The target is a bacterial transcriptional regulator, the AbiEi antitoxin of a type IV toxin-antitoxin system.

Target sequence: MKQLQETGRLKKLSRGLYYVPRQSAYGALPPDDRKLVAAFLRDDNFLLLSPASYNTLELGGTQLYNRTVVYNHKRHGRFTFGNRTFDFRMKPRFPRRLSHEFLIVDLLNNLDELAEEHEDLLRNAQLKAPTLDRRKLMQAASNFGTVATKQLVKKWLDV

Starting nanobody, numbered sequentially along the chain: QVQLVESGGGLVQAGGSLRLSCAASGSISNILLQGWYRQAPGKQRELVATIILGRSIYYADSVKGRFTISRDNAKNTVYLQMNSLKPEDTAVYYCRHLLLEGKGLDAYWGQGTQVTVSS

Co-folded model of the target and the binder:
């Protein structure tokens, strides 16, 4: 381990975590986030939410998160690997894959983490909700929403 | 219609405290956001604090640890307790609520109350 680190063939990201850098025309590339998280957790059962994930909803917000969030069953807290910070959140349940229906619910659950734009995001989310799958959205709210989020989604879709 | 009426502003020395109140009247239904904004002379209006979906609270960084937002549902009143006031807190403070009325989101402003912090 140490000898490989010194030669640049293996780079340390944090205590007990290493990767082999890929090479490109412009030097070493950072590791794939999914592989890094799976190695850290020693578990493939997790959900990555990047800042870009919420942008796929096209709600007009500029910065919903500034870190990659990891829903998982093993770790809670912020961990820095190289120059990347991940926010691990231990949850009893989360979906296997992202969907727009889940992302709306997750946004509503976490509005307080935004610096501003709460009103604009609520207006745009309300306009977006009817364009999504009604049954999937109600199911996502039921399975993953806070009490307030469940009530709001129900009111948005009821009628 | 909903009416919002602020009170509790005034002149205070730096380091002092004020408590603002925002009383809501009229037909009040699903309140999504209940908050305070402020506008200093020559500046844009900015969010100070808001209660989100009746549960979570947001504070602007400039007031964290000094200001506390709270509510009394029986009185339909939202409060802003302002401690350790600084001259840069001088502004007109506005109450703003966002309500879900039917399928629409309607926003209401109060008239504003002046807060002046002298050095």

Every structure and binding outcome here comes from computation, and none has been measured in an experiment.

## Mutant 1: L32M and Y58K

The nanobody's L32, in CDR1, rests against target L152. Its Y58, in CDR2, lies against target A115 and H118 and hydrogen bonds to the A115 backbone. What happens with L32M and Y58K together?

Prediction: Computed binding drops sharply, and no reliable pose emerges. Both replacements are flexible and lysine lacks tyrosine's flat ring, so the fit may loosen at either site. The starting design remains the current lead.

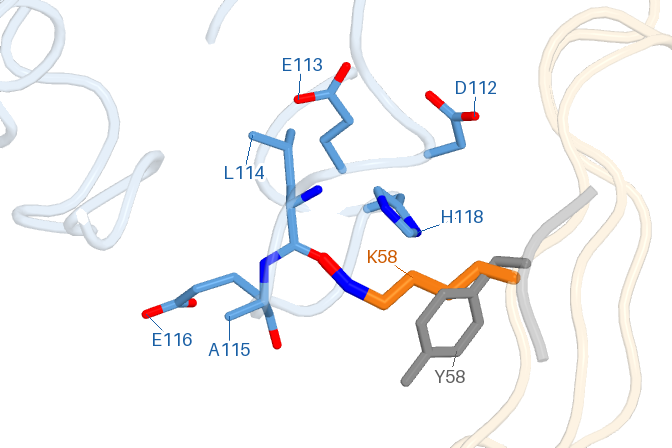
Y58K near target A115 and H118, with the old side chain in gray, the new one in orange and target residues in blue. Only one of the repeated predictions is pictured each time, with dashes for its possible hydrogen bonds; some don't hold up in repeat predictions, and the text doesn't count them.

## Mutant 2: R55N and R96L

R55 in CDR2 only grazes target T146, while R96 in CDR3 forms a salt bridge with target E119, close to the like-charged R123. How does the nanobody take R55N plus R96L?

Prediction: Computed binding goes far down, leaving the pose uncertain. Leucine cannot form the salt bridge, a plausible cause, although R55N may contribute. Neither substitution is kept.

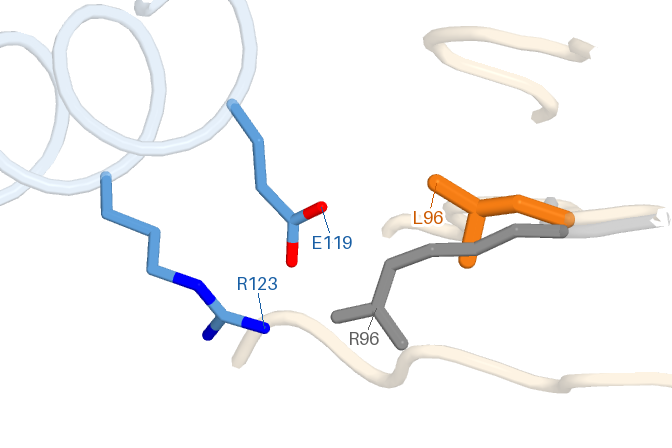
R96L, laid onto the earlier design's pose, beside target E119 and R123.

## Mutant 3: N30D and G104P

In CDR1, N30 leans on target K155 and hydrogen bonds to it. G104 in CDR3 just brushes target Q126. What do N30D and G104P do?

Prediction: Computed binding goes down, so the pair is dropped. D30 forms a salt bridge with K155, and P104 skims target R123 and Q126. Contacts shift elsewhere too: binder L32 reaches target L122, but binder L33 loses target H118 and L122. Proline's rigid backbone may reshape CDR3 and disturb the fit.

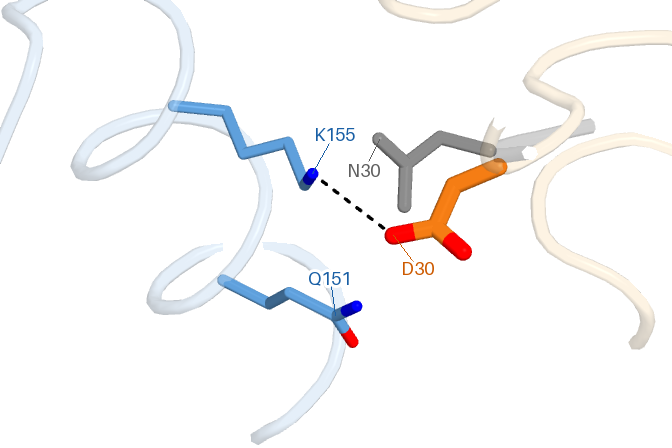
N30D with target Q151 and K155.

## Mutant 4: A107Y

A107 in CDR3 makes only glancing contact with target E119 and R123. What does the much larger side chain of A107Y bring?

Prediction: Down goes computed binding, and A107 stays. The tyrosine lies against E119 and hydrogen bonds to R123, but the backbone of binder L105 loses its own bond to R123. The ring may win its contacts at the expense of the loop's position.

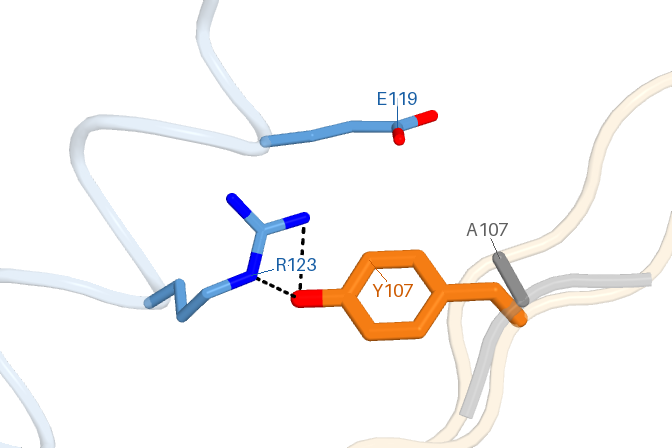
A107Y beside target E119 and R123.

## Mutant 5: L105Q

L105 in CDR3 sits against the target's helical residues L122, R123 and Q126, and its backbone hydrogen bonds to R123. How does the polar substitution L105Q compare?

Prediction: Computed binding goes up, making this mutant the current lead. Q105 still rests on R123 and now hydrogen bonds to Q126 and the L122 backbone. Binder R96 also settles against target E119 and is no longer close to R123. This partly polar patch probably suits an amide, which can both donate and accept hydrogen bonds.

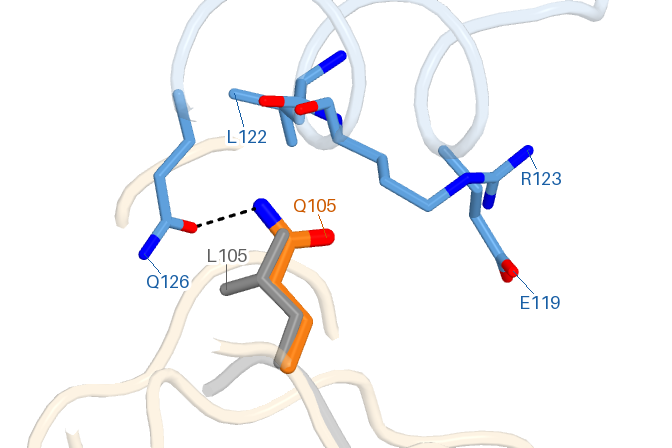
L105Q among target E119, L122, R123 and Q126.

## Mutant 6: N30D and G104L

In the current lead, N30 hydrogen bonds to target K155, and G104 had only a marginal contact with target Q126 to begin with. What comes of pairing N30D with G104L?

Prediction: This pair raises computed binding and joins the current lead. D30 makes its salt bridge with K155, while L104 finds no lasting contact. Binder K103 gains a hydrogen bond to the target's W156 backbone and Q105 nestles against target L122, though binder L100 leaves W156. The contrast with mutant 3 suggests proline was the trouble there, but the background differs too, and N30D is never tested alone.

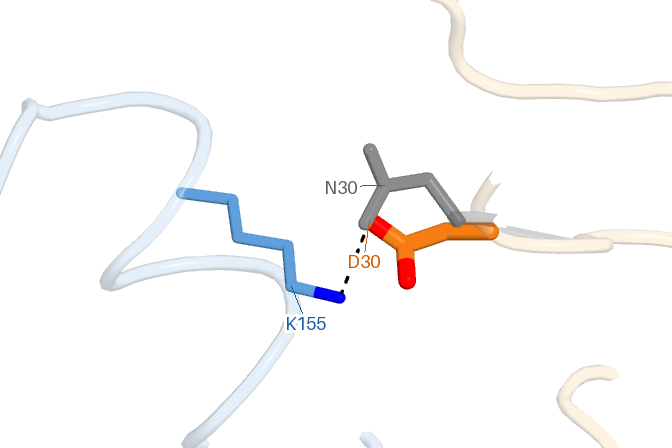
N30D next to target K155.

## Mutant 7: T50N

T50 in CDR2 sits just within reach of target H118. Does T50N make a difference?

Prediction: Computed binding stays about level, and T50 is retained. N50 does hydrogen bond to H118. The bond may merely repay the cost of drawing polar groups away from water.

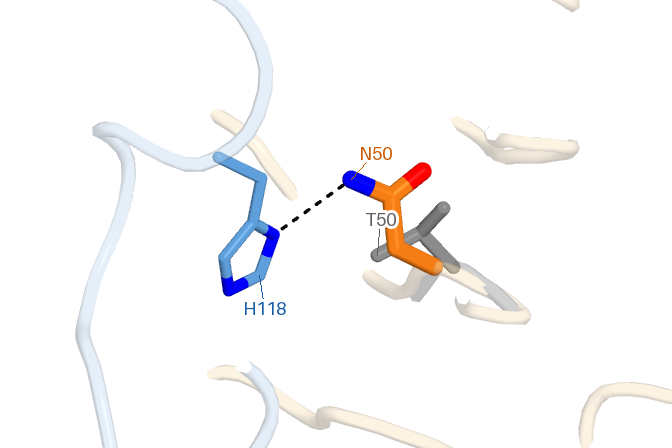
T50N beside target H118.

## Mutant 8: L32V and Q105E

Binder L32 contacts target L152. Binder Q105 lies along target L122, R123 and Q126, hydrogen bonding to the first two through their backbones and also to Q126. What follows from L32V with Q105E?

Prediction: A steep fall in computed binding follows, with no dependable pose. Valine has less reach than leucine, and glutamate cannot donate hydrogen bonds as glutamine does. Either could be responsible, and both are discarded.

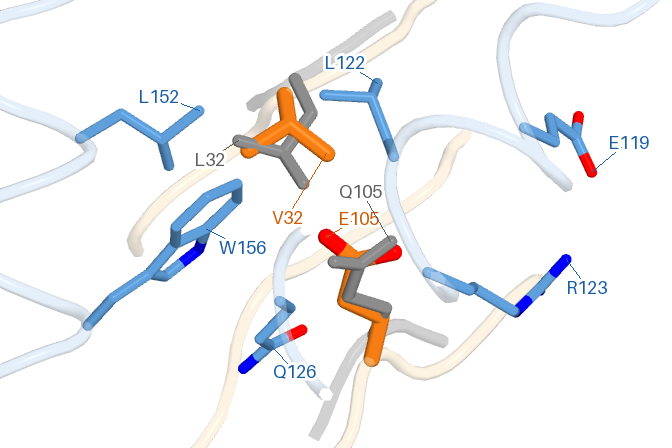
Q105E and L32V, with target residues including L122, R123, Q126 and L152.

## Mutant 9: L33Y

L33 in CDR1 fits against target H118, E119 and L122. How does L33Y fare in that spot?

Prediction: Computed binding goes down a long way, and the current lead stands. Y33 still touches H118 and E119 but loses L122. The longer ring with its polar tip probably cannot reproduce the snug leucine-to-leucine contact.

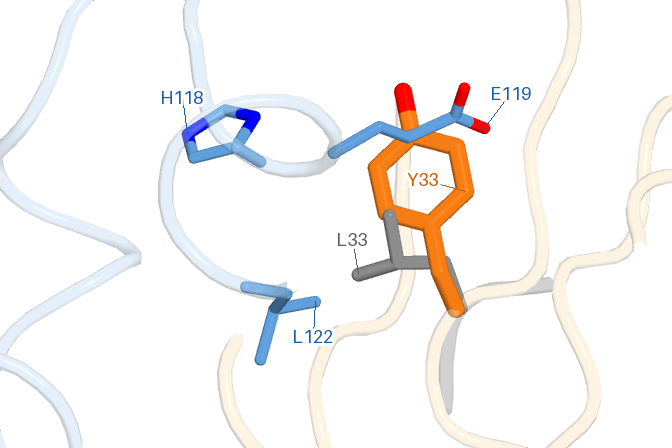
L33Y facing target H118, E119 and L122.

## Mutant 10: L33I and L98V

L33 meets target H118, E119 and L122, and L98 in CDR3 rests on E119. What about L33I and L98V, which both keep the side chains aliphatic?

Prediction: Computed binding declines, so both leucines stay. The new residues keep the same partners, but binder Q105 loses its contacts with L122 and its hydrogen bond to target Q126, bonding to the E119 backbone instead. Branching closer to the main chain may alter the packing enough to displace this neighbor.

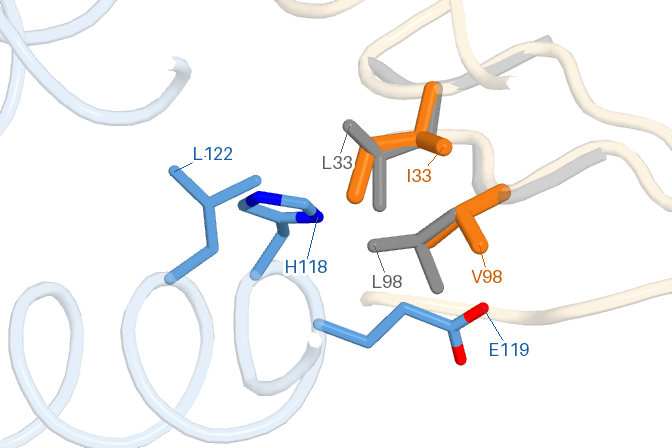
L33I and L98V with target H118, E119 and L122.

## Mutant 11: Q105Y

Binder Q105 hydrogen bonds to target Q126 and the backbones of L122 and R123. Where does Q105Y take the design?

Prediction: It sends computed binding far down, and the pose becomes unreliable. Tyrosine is probably too bulky here, and its hydroxyl cannot stand in for the amide. Q105 is kept.

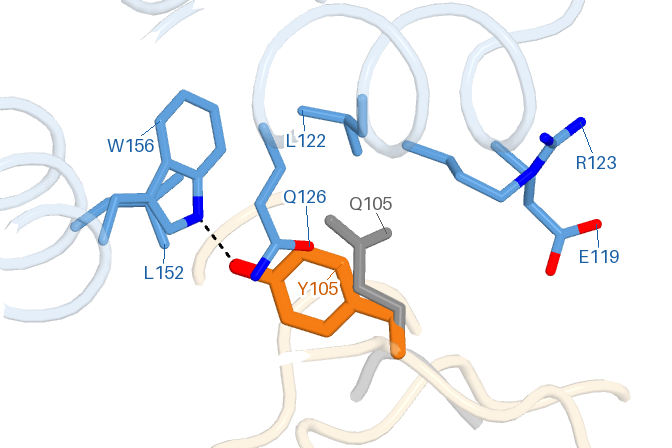
Q105Y amid target residues including L122, R123 and Q126.

## Mutant 12: Y58M and L100V

Binder Y58 lies against target A115 and H118, while L100 in CDR3 leans on target K155. What is the effect of Y58M with L100V?

Prediction: Computed binding plunges, with no trustworthy pose, and the current lead is unchanged. Losing the ring and shortening the leucine may weaken separate parts of the interface at once, though their shares cannot be told apart.

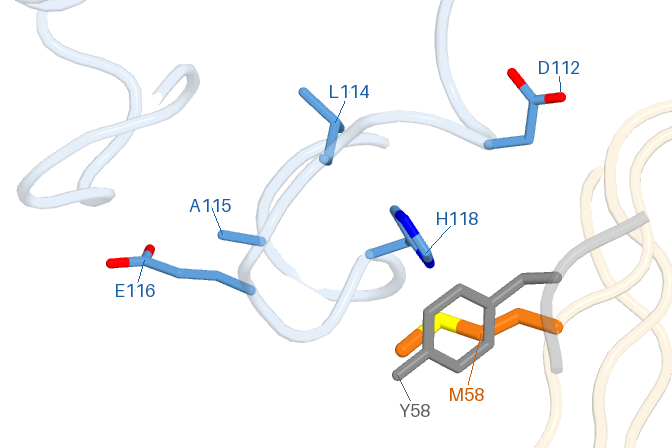
Y58M near target L114, A115 and H118.

## Mutant 13: R55Q and L104E

Neither R55 in CDR2 nor L104 in CDR3 holds a stable contact with the target in the current lead. Do R55Q and L104E matter?

Prediction: Computed binding goes up, and the current lead takes on both. Q55 hydrogen bonds to target T146 and nestles against T146 and A148, while E104 remains without a steady partner. A neutral amide may suit this small, uncharged patch, and glutamate may suit an exposed position better than leucine. The gain belongs to the pair.

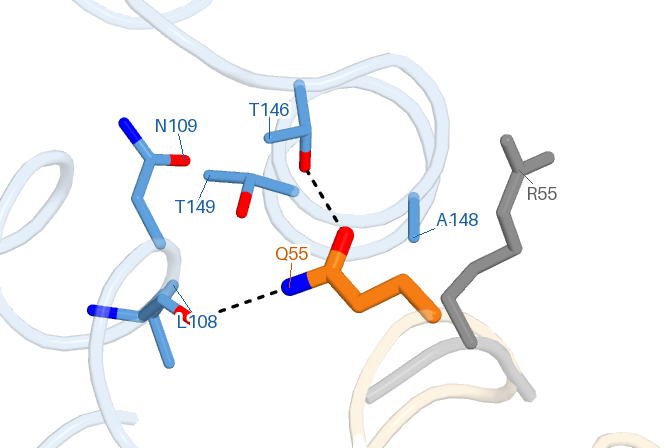
R55Q by target T146, A148 and T149.

## Mutant 14: I57T

I57 in CDR2 has only a faint contact with target D112. What does I57T change?

Prediction: Computed binding hardly moves, and I57 is retained. Threonine is just as marginal against D112, so this side chain probably contributes little to the interface.

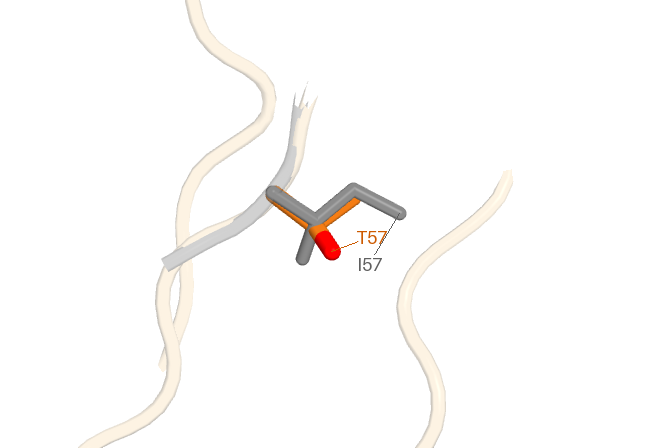
I57T, with no target residue close enough to be drawn.

## Mutant 15: D30V and L32N

In CDR1, D30 forms a salt bridge with target K155 and L32 contacts target L152. What if D30V and L32N reverse which position is polar?

Prediction: Computed binding goes down heavily, and no convincing pose is found. Valine cannot pair with lysine's charge, and asparagine is a poor match for a leucine, so each may lose its partner. Neither is adopted.

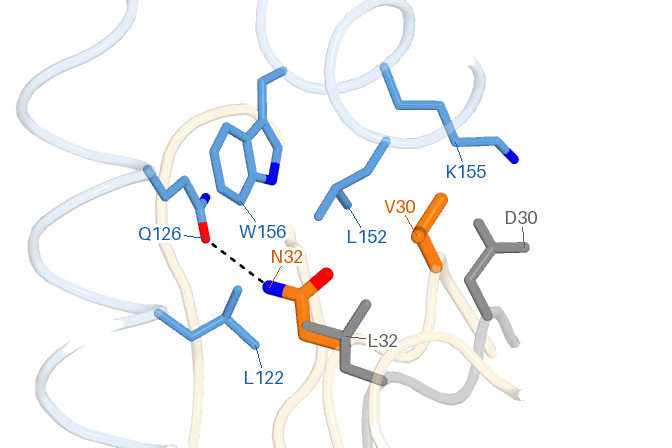
L32N and D30V, with target residues including L152 and K155.

## Mutant 16: S56Y and R96K

S56 in CDR2 sits against target D112, and R96 both rests on target E119 and forms a salt bridge with it. How do S56Y and R96K perform?

Prediction: The result is a large drop in computed binding, leaving the current lead in place. Y56 still touches D112, and K96 keeps the salt bridge but loses the packing. Binder Q55 also loses its hydrogen bond to target T146. Tyrosine may crowd CDR2, or lysine may lack arginine's broad contact surface.

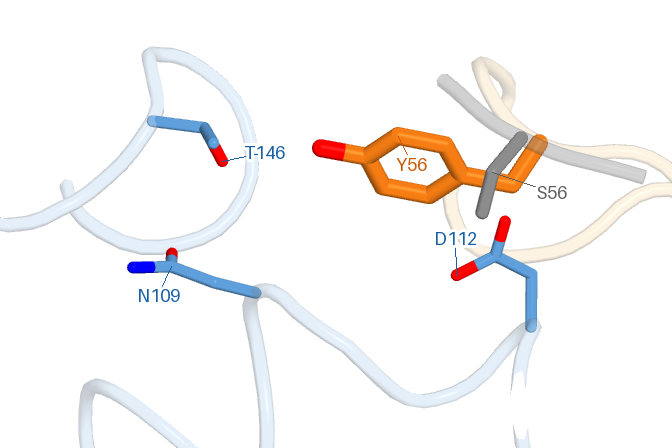
S56Y near target N109, D112 and T146.

## Mutant 17: Y58G

Binder Y58 now covers target L114, A115 and H118 and hydrogen bonds to the A115 backbone. What happens when Y58G removes the side chain?

Prediction: Computed binding goes down, and tyrosine stays. G58 has no lasting target contact, and a new one between binder L53 and target L111 does not appear to compensate. This lone substitution supports a role for the tyrosine, but its smaller loss suggests that mutants 1 and 12 reflect more than a missing ring.

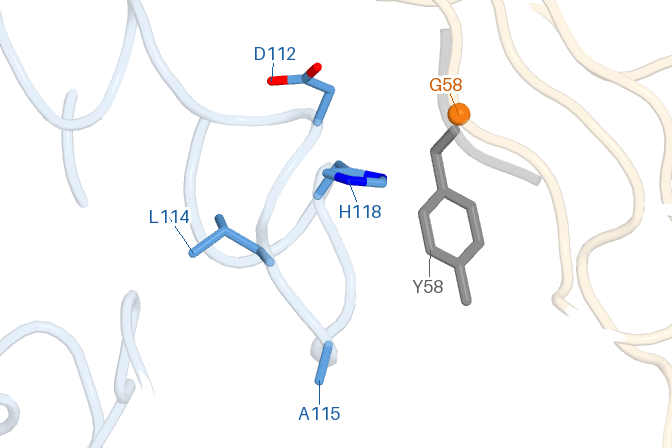
Y58G with target D112, L114, A115 and H118.

## What this target wants from a binder

The best design is mutant 13, which carries N30D, R55Q, G104E and L105Q relative to the start. Its computed binding is far higher, and its interface is predicted with confidence.

Final sequence: QVQLVESGGGLVQAGGSLRLSCAASGSISDILLQGWYRQAPGKQRELVATIILGQSIYYADSVKGRFTISRDNAKNTVYLQMNSLKPEDTAVYYCRHLLLEGKEQDAYWGQGTQVTVSS

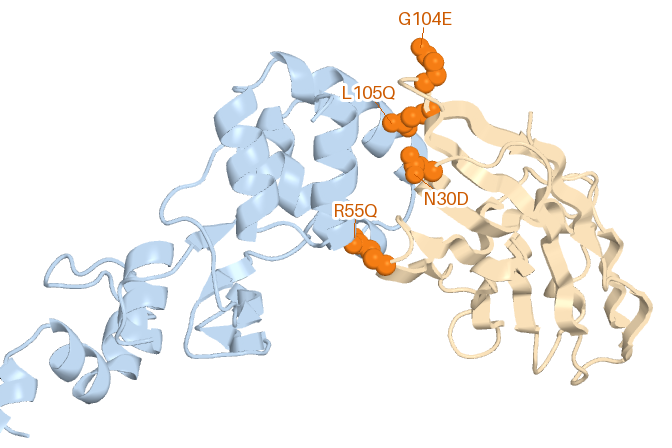
The final complex, with the target in pale blue, the binder in pale orange and side chains that differ from the start as orange spheres.

The predictions favor a hydrophobic center on this largely helical surface. Binder L33 fits against target H118, E119 and L122, and Y58 covers the target's L114 and A115 loop; replacing either alone lowers computed binding. Binder L32 and L53 meet target L152, I52 meets L111, D112 and H118, L98 meets E119, and L100 meets K155, although none of these is tested alone.

Around that center, the predictions favor well-matched polar groups. The clearest case is glutamine at binder position 105, bonding to target Q126 and the nearby helix backbone. The best design also pairs binder D30 with target K155, R96 with E119, K103 with D158, and Q55 with T146, and leaves E104 without a steady partner. The separate worth of these residues is less certain.

The predictions argue against tyrosine at binder positions 33, 105 and 107. More tentatively, because the evidence comes from paired substitutions, they disfavor bulk at 56, proline at 104, and replacing R96 or the contacting leucines. An added hydrogen bond is not enough, as T50N and A107Y show: the favored designs gain polar contacts while keeping the central packing in place.